Side-chain swaps in a minibinder against ribosomal protein uL23

The target is large ribosomal subunit protein uL23 from Symbiobacterium thermophilum.

Target sequence: MEARDIILKPLITEKSVAKMSEGKYAFKVRLDANKTQIKQAIEEIFGVTVVRVNTMRVRGKLRRQGKYIGRRSDWKKAIVQLKEGDSIKVFEGL

Starting minibinder: MPRLSRSERRRARREIRRLIRYIIRKIREAPIEAQMYFNLIKYYGRRGDIRALEEVVKEFRKDLSPKIQELLIMAMRLFLALRALQ

Backbone model:
């Protein structure tokens, strides 16, 4: 359970793309995930070594569905620092 | 539908892995965002984590082109099929 469904999506913005050259990658993660869980999940999913995790809580945006206005659920942003020489790639062994 | 024999399962797994390799070659040509989504689909698909897969699909439908979405959905189905043939 700890590594399962913790990592929801990559976050790709101009800022996050610029940081990839420094070995930093941003992800949307479950709100209840802690840094240890995030580190382990990224290492298992992408086959890399994570040396540092920073997290921040992001407030959900307002939305309208017909006559109702509500706020989307909060979520957590994680920025992971990979070990020097590691990067996230798709591999098949060729 | 009757259960597959051991040899039929082996043939099916070979075909599924071949199709996954084809998808991987296409995803390598895609932007990094798609490649990172593929890794999530692979991880959760191999573990049969349907809830996580549903969340990932929901997210990439917002972010990726229809062509790439189709490839990822196909990959998801193939990983789940491999798991079912265990």

All structures and binding outcomes here are computed predictions, and none has been measured.

The first variant makes the swaps M36F, K42A and A52M, and comes out far ahead of the starting design in the prediction. In the binder's second helix, M36 lies against target P10, F27 and I88. F36 keeps P10 and I88 and trades F27 for I12, M20 and Y25, so the ring plausibly fills this hydrophobic patch more fully. Binder A42 settles against target F91, which the lysine only grazed, while M52 meets target D5 as the alanine did. No swap can take the credit alone, and all three carry forward in the incumbent, the best design so far.

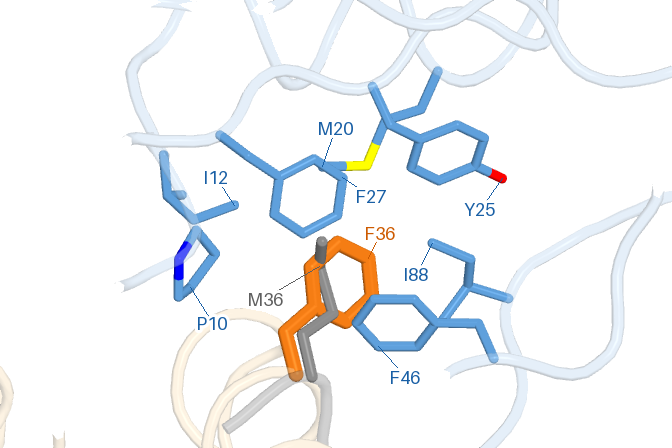
M36F, with the old side chain in gray, the new one in orange, and target residues including P10, I12, M20, Y25 and I88 in blue. These views use one predicted model apiece and draw its polar contacts as dashes; the text goes by what most predictions agree on, which may be fewer bonds.

Pairing I24V with E59K gives a variant far inferior to the incumbent by the score. Binder I24, in helix 1, only skims target V90, F91 and E92, but E59 in helix 3 touches target K9 and forms a salt bridge with K28. Another lysine there could be repelled by both. The variant cannot be placed reliably on the target, so this is inferred from the old contacts.

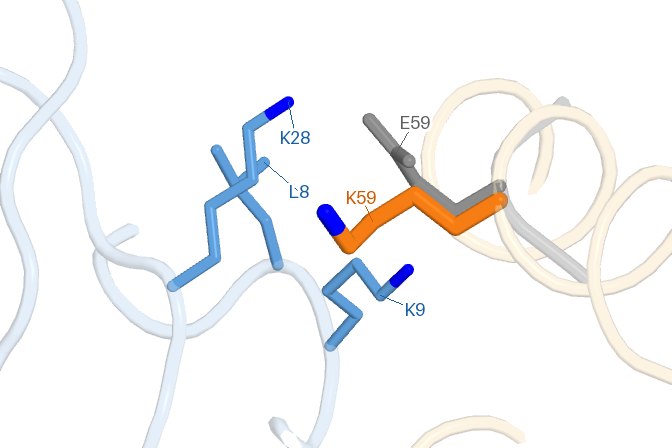
E59K near target K9 and K28, with the variant laid onto the incumbent's pose.

With R17L, R28P and E33D, the design falls far behind in the prediction. Binder R28, in helix 1, rests on target V90 and pairs with E92, whereas proline holds no lasting contact and may also distort the helix. That looks the likeliest cause, since binder position 17 still brushes target L94 and position 33 still meets target I12.

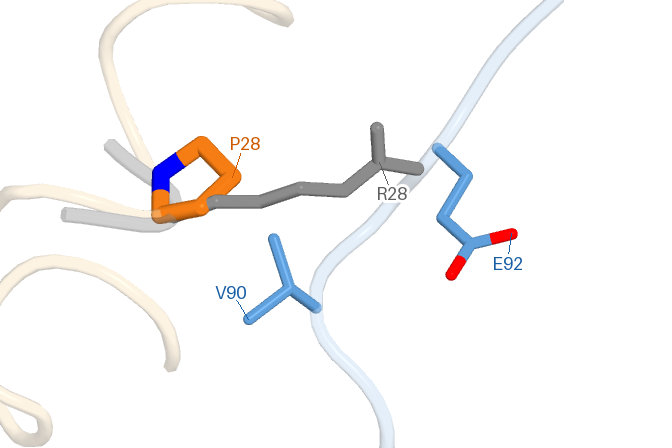
R28P beside target V90 and E92.

Next come E33Q and Y37A, both in helix 2, and the result is far inferior by the score. In the incumbent, E33 touches target I12 and Y37 covers target K9 and P10. Alanine removes a broad ring suited to lying against proline and the carbon chain of lysine. This may explain the loss, though the variant's placement is too uncertain to check.

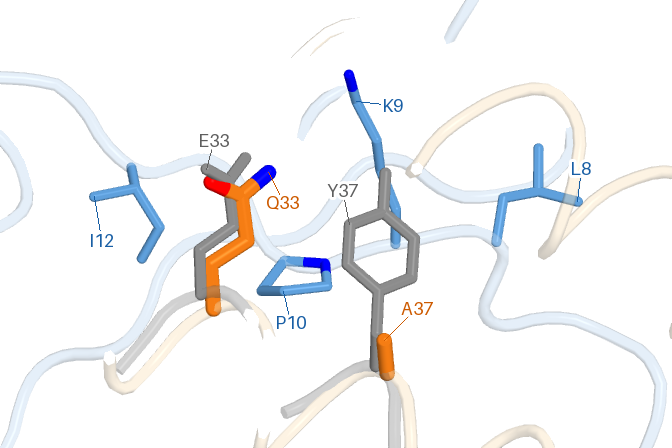
E33Q and Y37A with target K9, P10 and I12.

The variant carrying L40I and I73E comes out ahead in the prediction. Binder position 40, in helix 2, keeps target I7 and K9 and exchanges I45 for F46, while binder R28 lies more snugly against target E92. Isoleucine branches closer to the backbone and may fit this nonpolar surface better. Position 73, in binder helix 4, has no persistent target contact either way, though an indirect contribution is possible. Both swaps join the incumbent.

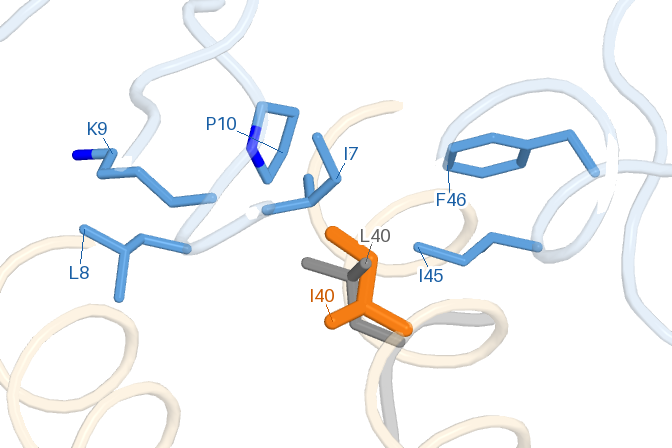
L40I among target I7, K9, I45 and F46.

Combining I20L, Y44K and R46L puts the design far behind this new incumbent in the prediction. Binder Y44, in helix 2, hydrogen bonds to the backbone of target R4 and I7. Lysine keeps only the R4 bond, and binder I40 loses target I7 and K9, suggesting that the tyrosine helps seat this region. The new leucines at 20 and 46 preserve contact with target L94 and F91, respectively.

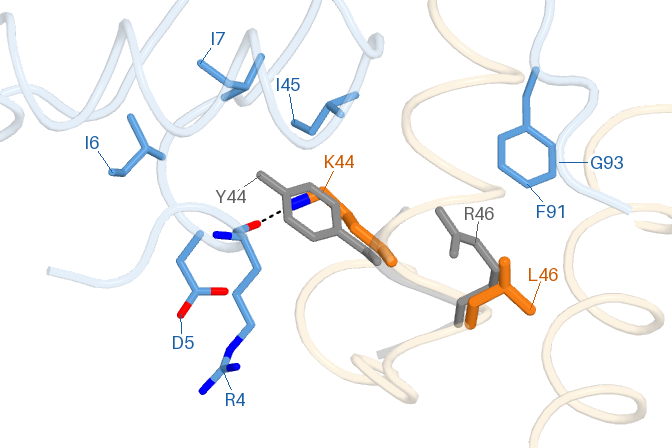
Y44K and R46L, with target residues including R4, I7 and F91.

R17Y and I24F put two aromatic rings on helix 1, and by the score the variant is far inferior. Both make fuller contact than before, Y17 with target L94 and F24 with target V90, F91 and E92. However, binder R28 loses its salt bridge to target E92, and binder I40 loses target I7. The added bulk may displace interactions worth more than those it creates.

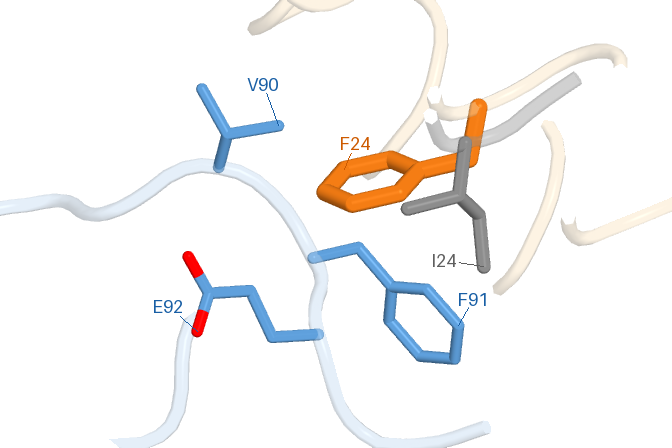
I24F next to target V90, F91 and E92.

Swapping in Q35I and A42S leaves the prediction about level. These helix 2 positions keep their respective target partners, V90 and F91, with a mix of gains and losses elsewhere. Both seem to tolerate a modest change, but neither swap is kept.

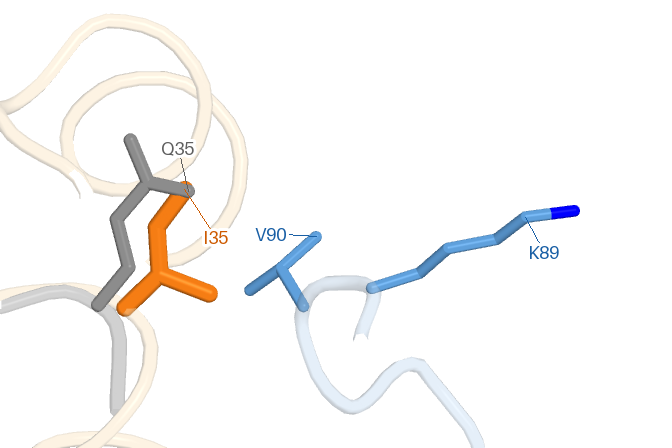
Q35I alongside target K89 and V90.

A variant with I40Q and V56F comes out far behind in the prediction. Glutamine puts a polar amide where binder I40 meets target I7, K9 and F46. Phenylalanine adds bulk in helix 3, where V56 only grazes target I7 and L8. Either a buried polar group or crowding could be responsible, and there is no dependable modelled complex to separate them.

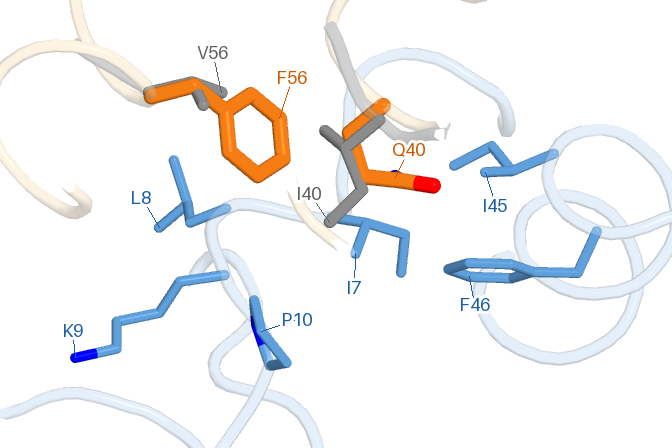
I40Q and V56F near target I7, L8, K9 and F46, with the variant superimposed on the incumbent's pose.

Q35F together with Y43W is far inferior by the score. Binder Y43, in helix 2, lies against target R4, E44 and I45 and hydrogen bonds to E44. Tryptophan, lacking the hydroxyl, loses that bond and the R4 contact. Binder F35 spreads from target V90 onto I88 and K89, so a wider contact there does not rescue the pair.

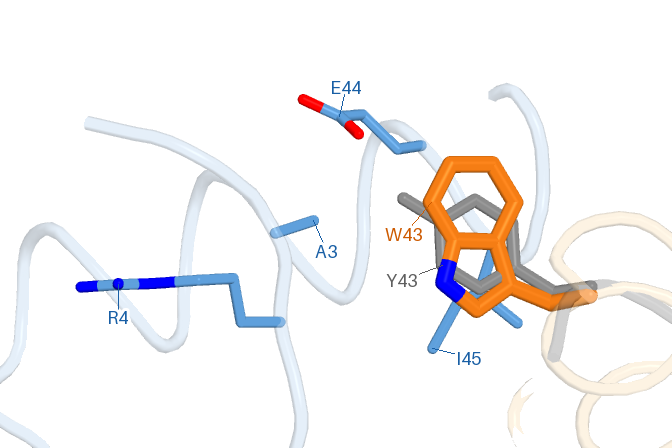
Y43W with target R4, E44 and I45.

The prediction also puts Y37F, Y43A and E70A far behind. Binder F37 retains target K9 and P10, and position 70 stays off the interface. Binder A43 reaches only target I45, giving up R4 and the E44 hydrogen bond. Taken with the tryptophan variant, this suggests that position 43 benefits from both the ring and its hydroxyl, although neither swap is tested alone.

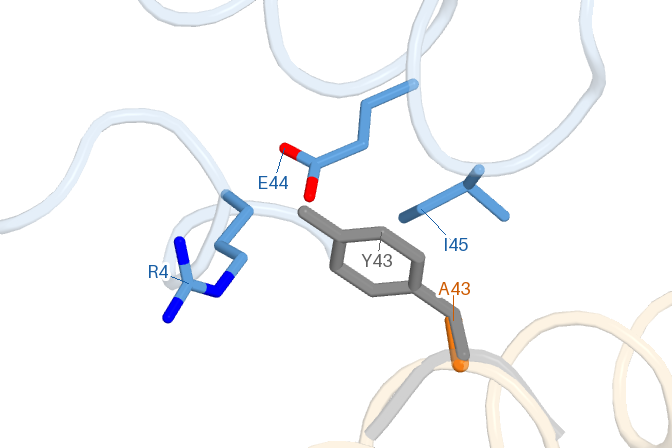
Y43A facing target R4, E44 and I45.

Shortening two side chains through I40V and M52V makes the design far inferior by the score. Binder V52 still touches target D5, but V40 only skims target I7, I45 and F46. Valine has isoleucine's branching with one carbon fewer, so reach probably matters at position 40 as well as shape.

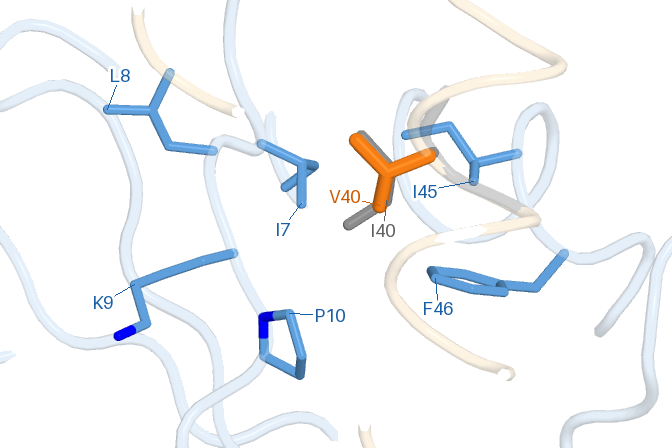
I40V amid target I7, K9, I45 and F46.

Q35V with E59D comes out behind in the prediction. Binder V35 keeps target V90 and adds K89. Binder D59 retains the negative charge, yet loses the salt bridge to target K28 and scarcely reaches K9. Aspartate is one methylene shorter than glutamate, and that length appears useful for spanning the gap from helix 3.

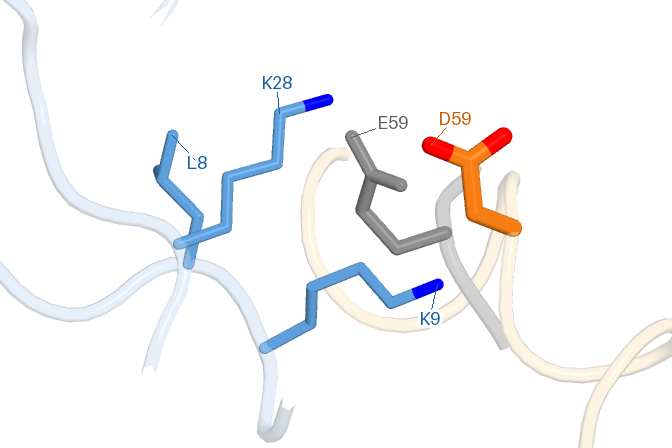
E59D near target K9 and K28.

For E33N plus R47D, the outcome is far inferior by the score. Binder R47, in helix 2, forms a salt bridge with target D5 while sitting near the like-charged target R4. Aspartate pairs with R4 instead, which looks sensible but gives up the D5 bridge. Binder N33 still touches target I12. The contacts do not clearly explain so large a drop.

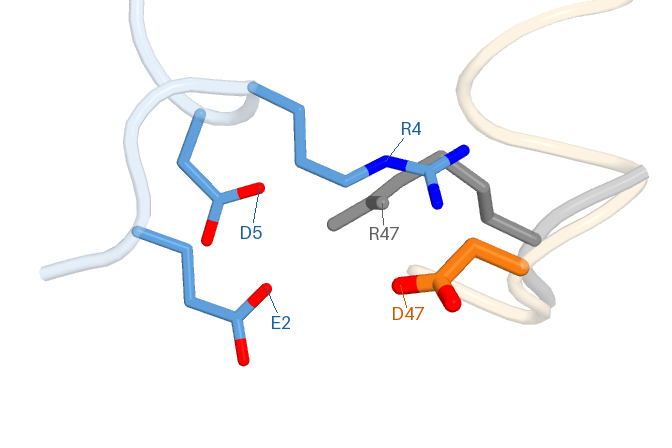
R47D beside target E2, R4 and D5.

With F36I and Y44K, the variant lands far behind in the prediction. Binder I36 holds target P10 and Y25 and picks up F46, but loses I12, M20 and I88, presumably because it covers less area than the ring. Binder K44 again lacks the hydrogen bond to target I7, and binder I40 again loses target I7 and K9. Both swaps may contribute.

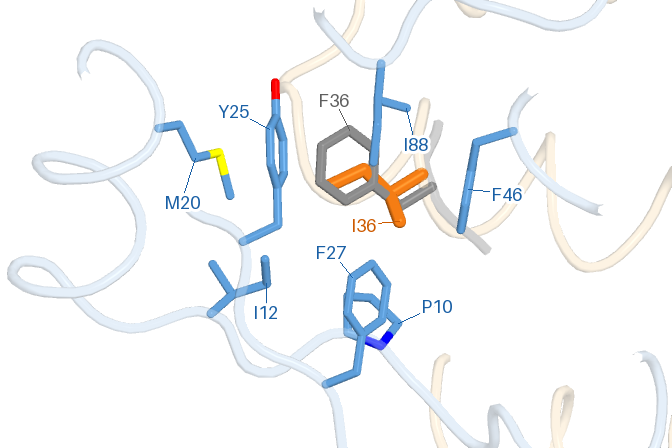
F36I among target P10, I12, M20, Y25, F46 and I88.

R21L, F36W and A42M together are far inferior by the score. In the incumbent, R21 touches target L94, F36 occupies the patch around target P10, and A42 sits close against target F91. Tryptophan and methionine could overfill the latter two sites, but with no trustworthy placement of the variant this remains a guess.

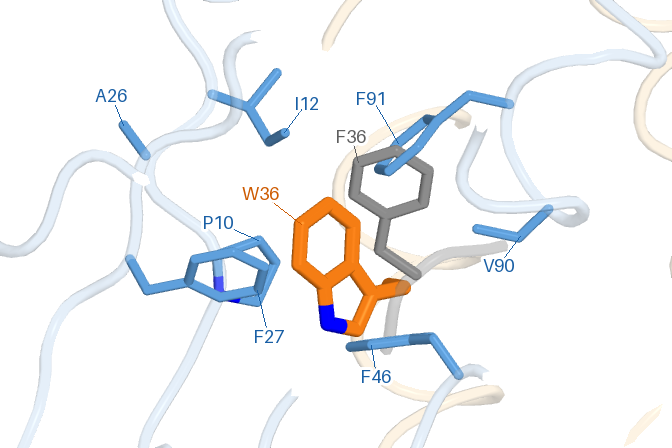
F36W with target residues including P10, I12, F27 and F46.

Introducing E33Q and M52G leaves the design far behind in the prediction. Binder Q33 keeps target I12, whereas G52 nearly loses target D5, and binder Y43 and R47 both come away from target R4. Glycine may loosen helix 3 as well as removing a side chain. Still, every variant that replaces binder E33 fares poorly, so that swap cannot be dismissed.

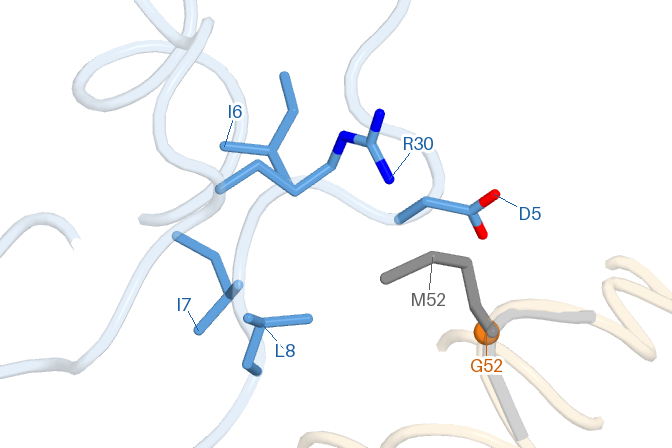
M52G near target D5, I7 and R30.

The best design overall is the incumbent carrying M36F, L40I, K42A, A52M and I73E, which is far superior to the start by the score.

Final sequence: MPRLSRSERRRARREIRRLIRYIIRKIREAPIEAQFYFNIIAYYGRRGDIRMLEEVVKEFRKDLSPKIQELLEMAMRLFLALRALQ

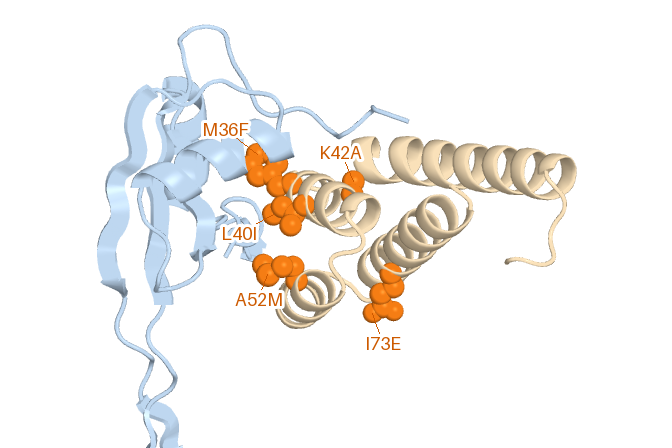
The whole final complex, with the target in pale blue, the binder in pale orange and the side chains that differ from the start as orange spheres.

The predictions favor a binder whose second helix carries the interface with closely sized side chains, though each preference is inferred from swaps made in groups. That means phenylalanine at 36 for target P10, I12, M20, Y25 and I88, isoleucine at 40 for target I7, K9 and F46, and a small residue at 42 against target F91. They also favor a ring at 37 over target K9 and P10, and tyrosines at 43 and 44 for hydrogen bonds to target E44 and the backbone of target R4 and I7. Binder N39, never varied, adds hydrogen bonds to the backbone of target K89 and F91.

Around that core, the predictions favor long charged side chains, with binder R28 reaching target E92, binder R47 reaching target D5 and binder E59 reaching target K28. They argue against shortening or reversing the acid at binder position 59, replacing E33, resizing the residue at 36, making 40 smaller or polar, adding rings at 17 and 24 together, and putting proline or glycine into the contacting helices.